A histidine, able both to hydrogen-bond and to offer a flat ring for packing, sat in a helix of the Escherichia coli type II restriction enzyme Eco47I, with a lysine one turn before it and a methionine one turn after. This enzyme was the target for a helical minibinder of 78 residues. None of the binders was made or assayed; structures and outcomes alike were computed.

Target sequence: MSKETSFVKNAEELAKQKMDAINPELSSKFKFLIKFLSQFPEACSKPRSKKMQNKVGQEEHIEYLARSFHESRLPRKPTPPTTVPDEVVSIVLNISFNIQPENLERIKEEHRLSMAAENIVGDLLERYLAEKLEPSGWIWCSGTSVKAVDFIHYDEKNNEWNLLQVKNRDNTENSSSSKIRDNTTIKKWFRTYSQRDATNWDNFPDEVSSKNLNEEDFRAFVKNYLVKII

Starting binder: SLEFLKNYSEEQQRQIESLLEQMKDTTDQELEVQEEAREAEDDDDDDERRRRSAERLEELFNQWDSLLDQLVEVIEQQ

Predicted complex (target, then binder):
């Protein structure tokens, strides 16, 4: 028995209504997102506005979530393309061949730019996985509406939610993300290892065995995406 | 592979390897802070948390820069 459900009883109807007005192609997915948040209101991100915080789960908030869900899926130009930050070996080689003050400042600036590019790759990874997983019923939790979870899937046969968190690089520290409840476990997956030159696609949670998720396909997606946006 | 290190003393090689490891650890911390900032939500009451994350990230960038300066100094020693 839930004592703290904050979403109105007709939240799923409102979800469909609001999304139909924005982008009807997302209505079914957004309805499932609101179904999830209705069951687990503690997973709902707290709105920044104090005014909206008093309206969590109500019609105005659901409309805000619908708009965010849609807008976060729109194509977004990344910062200028850079290589993903490479190994320290590349830094040492640059130093060994050309140690001048101007080159040192360039290397420092390139490091900052490479770290900014990691955020872009993380976003592109989510977009890639959305394209691969949503046809099978997964829902990309686009827009910052859900804490710690990037994808959800409702298993109607077992009346269970499958929850997935995705990161571009392994997380050696405990992230602030946590279980939503004792019986709801977030599966976590990362694409690349921080300590070796390898990818982790072989360990992707295989909820849909017909999908071939691999680094070559992801890189092709990234190239195609960047060509279209630029 | 660090084959260019073969012309340095064993103590210098150890020092260079230590600096490189510290730079890698700093980069890992930068990525962790960025992930925490990505996961932070507007509604977690945290313009303050975002500010702290931005300050921490800048501290880590400055630390990485300092480690690079130290590495250059060791590499240029004769």
């Amino acid at each position: 028995m839930s004592k703290e459900t904050s979403f109105v009883k007709n939240a799923e109807e409102l979800a469909k209504q609001k999304m139909d007005a924005i982008n009807p192609e997302l209505s079914s997915k957004f309805k499932f997102l609101i179904k999830f948040l209705s069951q687990f209101p503690e997973a709902c991100s707290k709105p920044r506005s104090k005014k909206m915080q008093n309206k969590v789960g109500q019609e105005e908030h659901i409309e805000y979530l619908a708009r965010s869900f849609h807008e976060s899926r729109l194509p977004r130009k990344p910062t200028p393309p850079t290589t993903v930050p490479d190994e320290v070996v590349s830094i040492v080689l640059n130093i060994s061949f050309n140690i001048q003050p101007e080159n040192l400042e360039r290397i420092k600036e390139e490091h900052r730019l490479s770290m900014a590019a990691e955020n872009i790759v993380g976003d592109l990874l989510e977009r890639y996985l959305a394209e691969k997983l949503e046809p099978s019923g997964w829902i990309w939790c686009s827009g910052t509406s859900v804490k710690a979870v990037d994808f959800i899937h409702y298993d109607e046969k077992n009346n269970e939610w499958n929850l997935l968190q995705v990161k571009n690089r392994d997380n050696t520290e405990n992230s602030s993300s946590s279980k939503i409840r004792d019986n709801t476990t977030i599966k976590k997956w990362f694409r690349t290892y921080s300590q070796r030159d390898a990818t982790n696609w072989d360990n992707f949670p295989d909820e849909v065995s017909s999908k071939n998720l691999n680094e070559e396909d992801f890189r092709a997606f990234v190239k195609n995406y960047l060509v279209k946006i630029i | 592979s660090l084959e260019f290190l073969k012309n340095y003393s064993e103590e210098q090689q150890r020092q260079i390897e230590s600096l490189l490891e510290q730079m890698k650890d700093t980069t890992d911390q930068e990525l962790e802070v960025q992930e925490e900032a990505r996961e932070a939500e507007d509604d977690d009451d945290d313009d303050e948390r975002r500010r702290r994350s931005a300050e921490r990230l800048e501290e880590l960038f400055n630390q990485w820069d300092s480690l690079l300066d130290q590495l250059v100094e060791v590499i240029e020693q004769q």

Each candidate was built from the best design so far, the template, and compared with it. The starting binder could not be placed reliably on the target.

The mutations Leu20Tyr/Glu76Tyr left predicted binding unchanged relative to the template. They put aromatic rings on the binder's second and third helices, but no dependable pose emerged, and neither was kept.

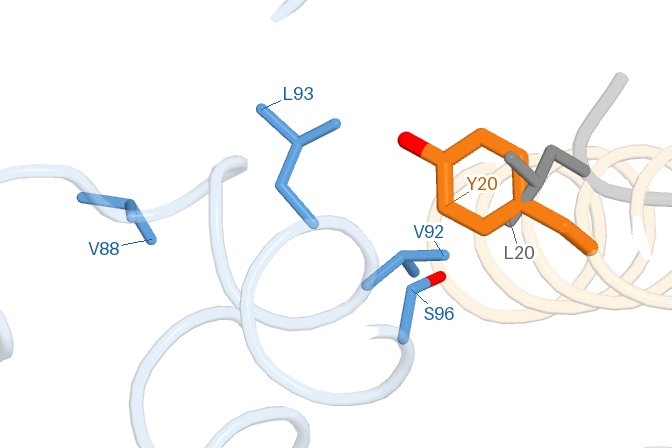
Leu20Tyr is shown with target Val88, Val92, Leu93 and Ser96, the old side chain in gray, the new in orange and the target's residues in blue. These views use one predicted model apiece and draw its polar contacts as dashes; the text follows the consensus of the predictions, so the two can differ.

Following Arg38Asn/Asp44Gln/Leu68Ile/Leu71Tyr, the modelled complex showed about the same binding. Removing charges from helix 2 and reshaping hydrophobic side chains on helix 3 left the placement uncertain, and the template stood.

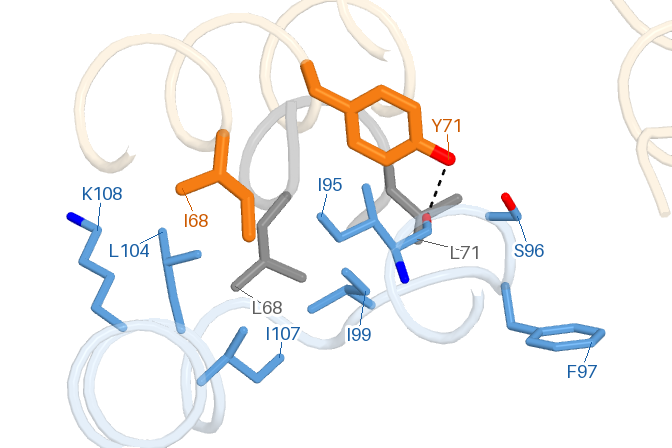
Leu68Ile and Leu71Tyr are shown with target Ile95, Phe97, Ile99, Leu104 and Ile107.

The Gln13Lys/Phe61Leu variant, set against the template, was predicted to be an equivalent binder. It added a positive charge to helix 2 and took a ring from helix 3, again without interpretable contacts, and was set aside.

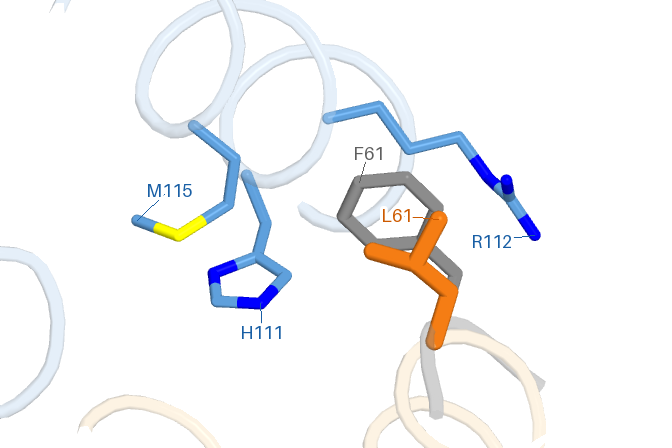
Phe61Leu is shown with target His111, Arg112 and Met115.

Modelled next was Glu35Asp/Asp43Asn, which appeared to enhance binding. The binder now took a credible pose. On helix 2, the shorter Asp35 grazed target Lys167 and Asn171, while the neutral Asn43 lay at the fringe of target Lys46, Pro47, Arg48 and Gln53. Such light contacts did not explain the gain or single out either mutation. This candidate became the template.

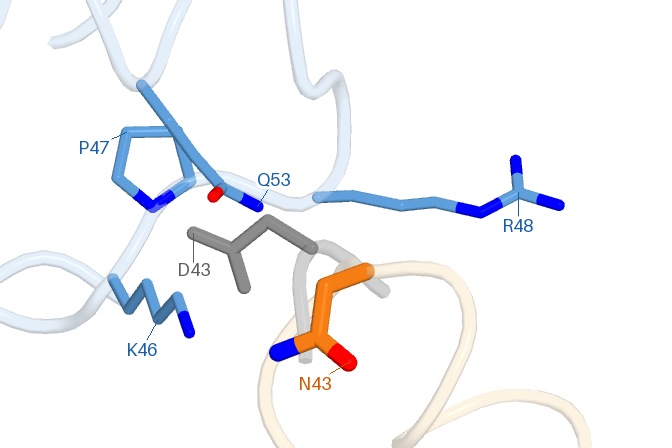
Asp43Asn is shown with target Lys46, Pro47, Arg48 and Gln53, the old binder laid onto the new pose.

For Arg38Asn/Leu68Ile/Val72Tyr, predicted binding was flat. Asn38 hydrogen-bonded to target Asn119, which arginine had only brushed. On helix 3, Ile68 extended its packing to target Ile91 and Leu104, and Tyr72 added a hydrogen bond to the backbone of target Ile99. Losses elsewhere, including that of binder Trp64 against target Ile107, may have offset these additions. The template stayed.

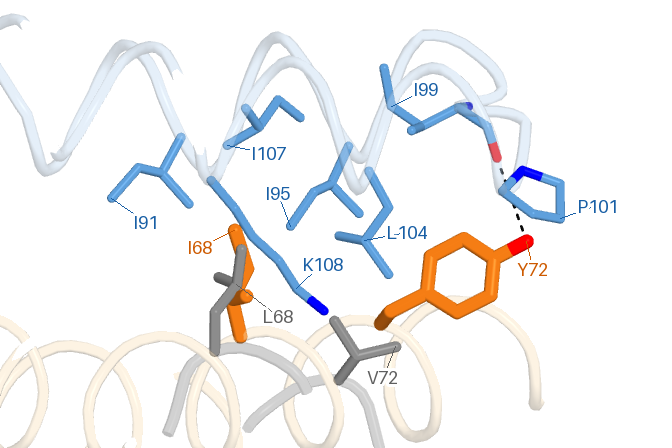
Leu68Ile and Val72Tyr are shown with target Ile91, Ile95, Ile99, Leu104, Ile107 and Lys108.

Leu31Tyr/Glu32Gln/Arg50Glu/Ile75Leu left computed binding unchanged and was not adopted. Tyr31, on helix 2, met the same target residues as leucine had: Met115, Glu118 and Arg169. Gln32 added a hydrogen bond to target Glu173. On helix 3, position 75 still rested on target Ile95, and position 50 had no lasting partner with either charge.

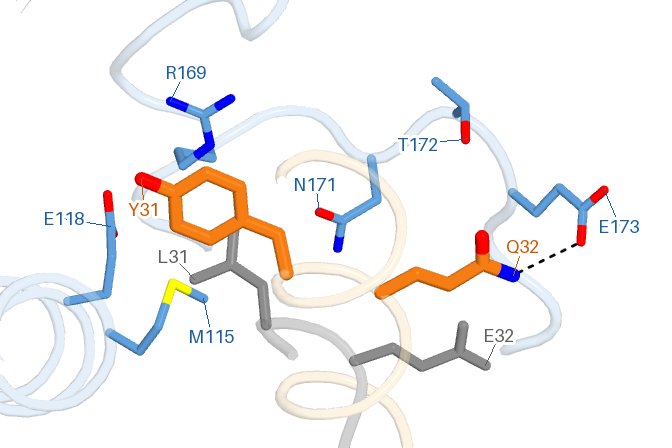
Leu31Tyr and Glu32Gln are shown with target Met115, Glu118, Arg169 and Glu173.

Following Asp28Lys/Asp35Trp/Asp42Glu/Asp47Tyr, the complex showed no real change in predicted binding. The pose shifted, with Lys28 bonding to the backbone of target Ser194 and Trp35 lying on target Gly122, Asn168 and Arg169. Binder positions 42 and 47 both left target Arg48. Glu42 formed a salt bridge with target Lys167 but also approached the target's acidic Glu126 and Asp150, so repulsion may have cancelled attraction. The template was retained.

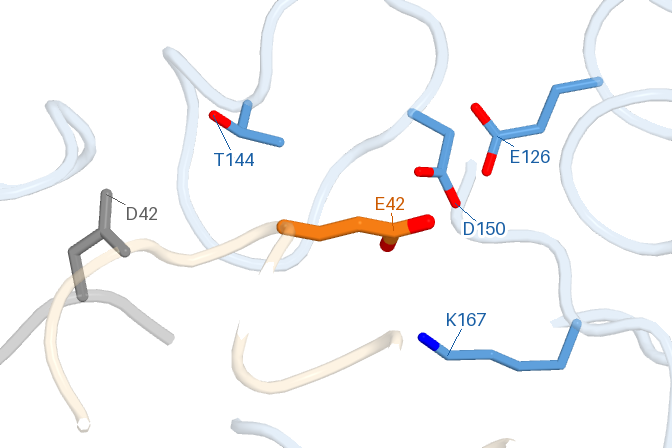
Asp42Glu is shown with target Glu126, Thr144, Asp150 and Lys167, the old binder laid onto the new pose.

The Asp28Phe/Leu31Tyr/Glu32Gln/Asp45Gly variant was predicted to be a stronger binder than the template, and replaced it. Phe28, on helix 2, settled against target Ser194, whereas aspartate had lacked a regular partner. Positions 31 and 32 kept their neighbors, and Gly45, in the loop after helix 2, stayed off the target. Since Tyr31 and Gln32 had already appeared in a neutral candidate, the new ring or a more flexible loop seemed the likelier cause, though neither was isolated.

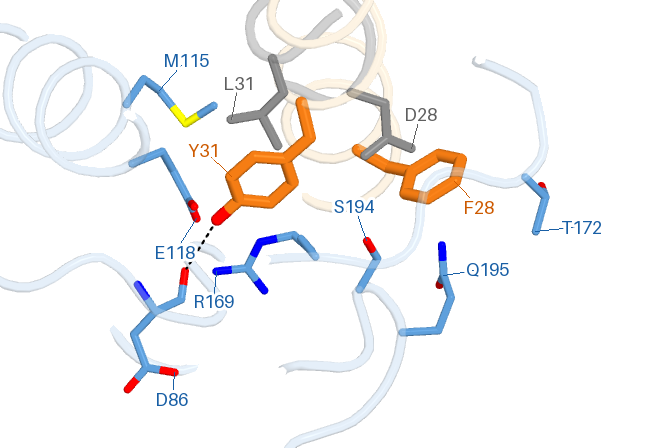
Leu31Tyr and Asp28Phe are shown with target Met115, Glu118, Arg169 and Ser194.

When Asp47Pro/Arg50Glu/Asp65Ser/Val72Ala was modelled, it appeared to enhance binding. All of these lay on helix 3. Arg50 had held a positive charge near target Arg48; Glu50 replaced that repulsion with a salt bridge, taking over the pairing lost with Asp47. Ser65 stayed against target Lys108 but gave up a bridge to target Arg112, and Ala72 fitted against target Leu104, which valine had only skimmed. The charge reversal was a plausible contributor, although Glu50 had found no partner on the previous template. The whole set was carried forward.

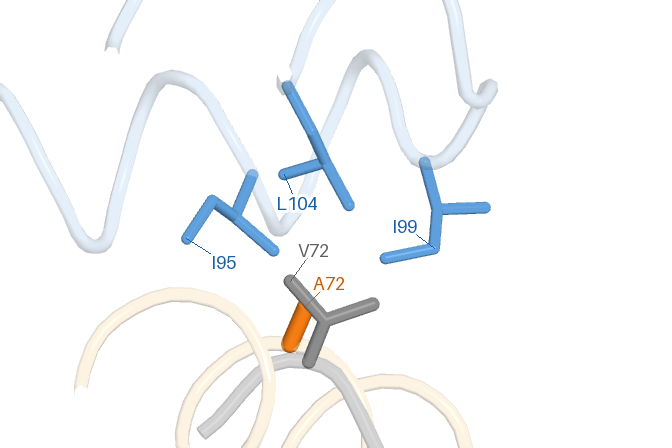
Val72Ala is shown with target Ile95, Ile99 and Leu104.

For Glu41Ala/Ile75Leu/Glu76Asn, predicted binding was up, giving a new template. Ala41, on helix 2, remained at the margin of target Arg48, while Leu75 and Asn76 leaned on target Ile95 and Ile99 as their predecessors had. The contacts did not account for the improvement, though shedding negative charge from a very acidic binder may have helped.

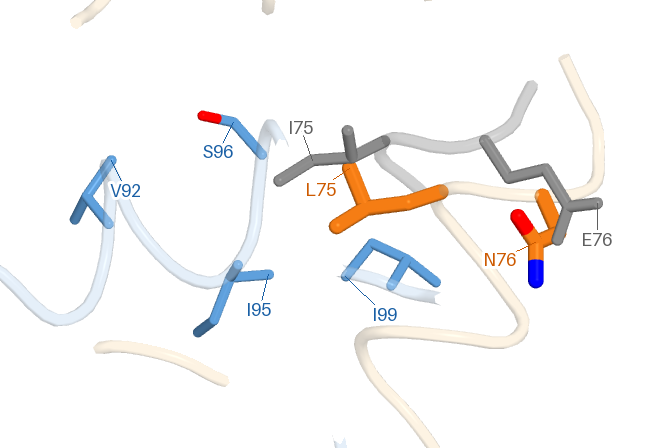
Ile75Leu and Glu76Asn are shown with target Val92, Ile95, Ser96 and Ile99.

Glu21Gln/Tyr31Leu/Ala54Leu slightly improved predicted binding relative to the template, and was kept. The restored Leu31 held target Met115 and Glu118 but no longer reached Arg169. Positions 21 and 54, on helices 2 and 3, made no persistent contact before or after. Elsewhere, Asn76 gained a hydrogen bond to the backbone of target Ile99, while binder Glu39 lost a bridge to target Lys167, leaving the small gain without a clear source.

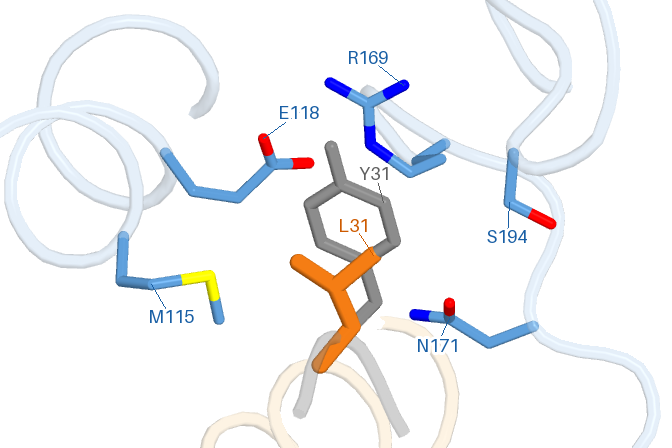
Tyr31Leu is shown with target Met115, Glu118 and Arg169.

Following Lys24Ser/Leu31Tyr/Glu36Leu, the modelled complex showed severely impaired binding, and the candidate was discarded. Along helix 2, Ser24 lost the packing of lysine on target Leu93, Tyr31 added target Val88 and Arg169, and Leu36 lay against target Glu173, where glutamate had merely grazed Asn174. A salt bridge from binder Asp35 to target Lys167 also disappeared. Tyr31 had been tolerated before, so a nonpolar side chain beside a carboxylate, or the combination itself, may have been at fault.

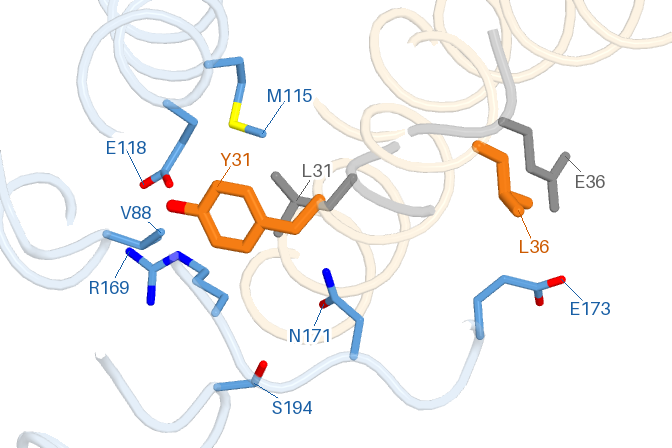
Leu31Tyr and Glu36Leu are shown with target Val88, Met115, Glu118, Arg169 and Glu173.

The Glu36His/Trp64Tyr/Asn76Leu variant was computed to bind about as well as the template, which remained in place. His36 lost the faint contact with target Asn174. On helix 3, Tyr64 kept target His111 but not Val92 or Lys108, which the larger tryptophan had spanned. Leu76 exchanged hydrogen bonds with target Ile99 and Gln100 for packing on Ile99. New contacts from binder Leu2 and Phe4 to target Val88, Val89 and Val92 may have compensated.

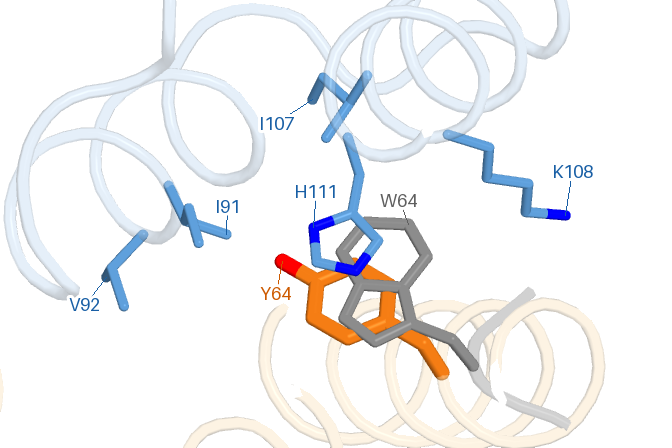
Trp64Tyr is shown with target Val92, Lys108 and His111.

Modelling of Phe4Asp/Thr27His/Arg38Ile suggested that it impaired binding, and it was dropped. Ile38 could not keep arginine's hydrogen bond to target Asn119, although it removed a like charge near target Lys167. His27 kept target His111 and added Val88. On helix 1, a ring that had brushed target Ile95 became a carboxylate at the edge of target Phe97. Either the lost bond or a charge beside nonpolar surface could have contributed.

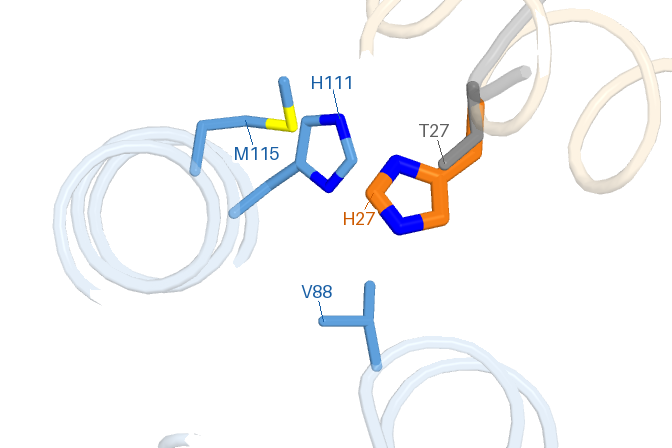
Thr27His is shown with target Val88, His111 and Met115.

For Asp35Glu/Ser65Asp/Asn76Glu, predicted binding was sharply down, and the template stood. The pose shifted, and Glu35 lay on target Pro80 instead of pairing with Lys167. Glu76 lost asparagine's hydrogen bonds to target Ile99 and Gln100, and binder Arg38 lost its bond to target Asn119, although Asp65 regained its bridge to target Arg112. Glu35 had also been present in every design that could not be placed, which suggested, without proving, that the longer acid suited this position poorly.

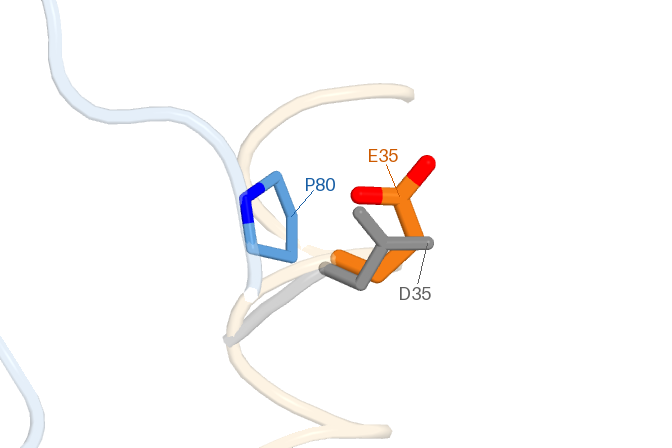
Asp35Glu is shown with target Pro80, the old binder laid onto the new pose.

Phe28Gln/Arg38Lys/Asn43Asp/Asn76His left predicted binding unchanged and was not kept. Gln28 hydrogen-bonded to target Ser194, which phenylalanine by now only skirted, while Lys38 rested on target Asn119 without arginine's bond. Asp43 preserved a backbone-to-backbone bond with target Lys46 and added a bond to the backbone of Ala148, and His76 still bonded to target Ile99. The bridge from binder Asp35 to target Lys167 was lost at no evident net cost.

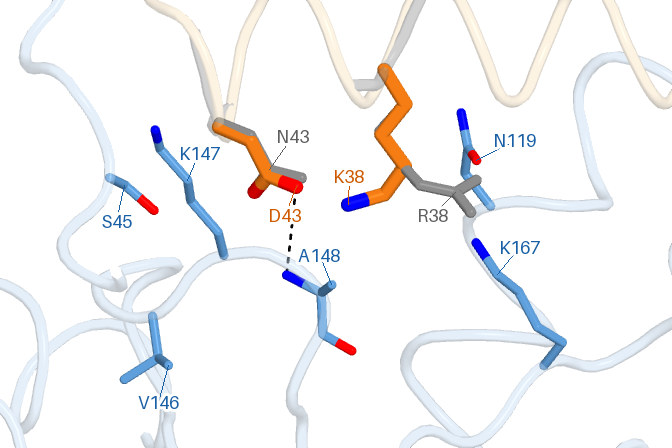
Asn43Asp and Arg38Lys are shown with target Asn119, Lys147, Ala148 and Lys167.

Following Lys24Ser/Arg38Lys/Glu48Ala, the complex showed much the same predicted binding, and the template stayed. Ser24 again left target Leu93, Lys38 scarcely reached target Asn119, and binder position 48, on helix 3, remained outside the interface. This argued against Ser24 alone having caused the earlier steep loss.

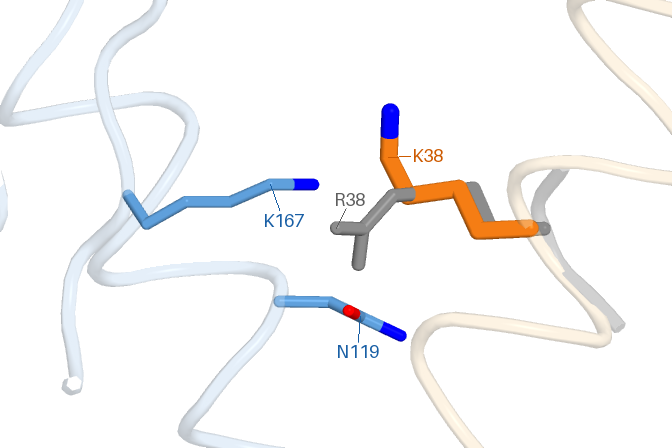
Arg38Lys is shown with target Asn119 and Lys167.

The best design overall was therefore the template established by Glu21Gln/Tyr31Leu/Ala54Leu. It was predicted to bind far better than the start, with moderate confidence in its interface. With Leu31 restored, its net mutations were Glu21Gln/Asp28Phe/Glu32Gln/Glu35Asp/Glu41Ala/Asp43Asn on helix 2, Asp45Gly in the loop, and Asp47Pro/Arg50Glu/Ala54Leu/Asp65Ser/Val72Ala/Ile75Leu/Glu76Asn on helix 3.

Final binder: SLEFLKNYSEEQQRQIESLLQQMKDTTFQELQVQDEAREAADNDGDPERERRSLERLEELFNQWSSLLDQLAEVLNQQ

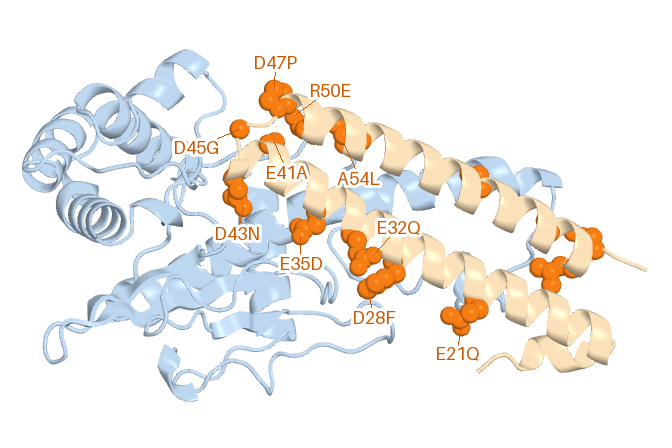
The whole final complex is shown with the target pale blue, the binder pale orange and the side chains that differ from the start as orange spheres.

The predictions favored a binder that surrounded target His111 with its second and third helices, using the aromatic Phe61 and Trp64 alongside Thr27 and a hydrogen-bonding Glu30. Nonpolar side chains covered the adjoining surface: Leu20 on target Val92, Leu31 on target Met115, and Leu68, Ala72 and Leu75 on target Ile99, Leu104 and Ile107. Acids answered the basic residues, with binder Asp35, Glu50, Glu58 and Asp69 meeting target Lys167, Arg48, Arg112 and Lys108, respectively. Polar residues at binder positions 34, 38, 43 and 76 supplied hydrogen bonds. Several of these positions were never varied, while 38, 64 and 76 accepted alternatives.

The predictions disfavored combinations that returned glutamate to positions 35 and 76, set leucine at 36 against target Glu173, or joined an acid at 4 with histidine at 27 and a nonpolar residue at 38. Because mutations always came in groups, these cautions applied to the combinations more firmly than to any single side chain.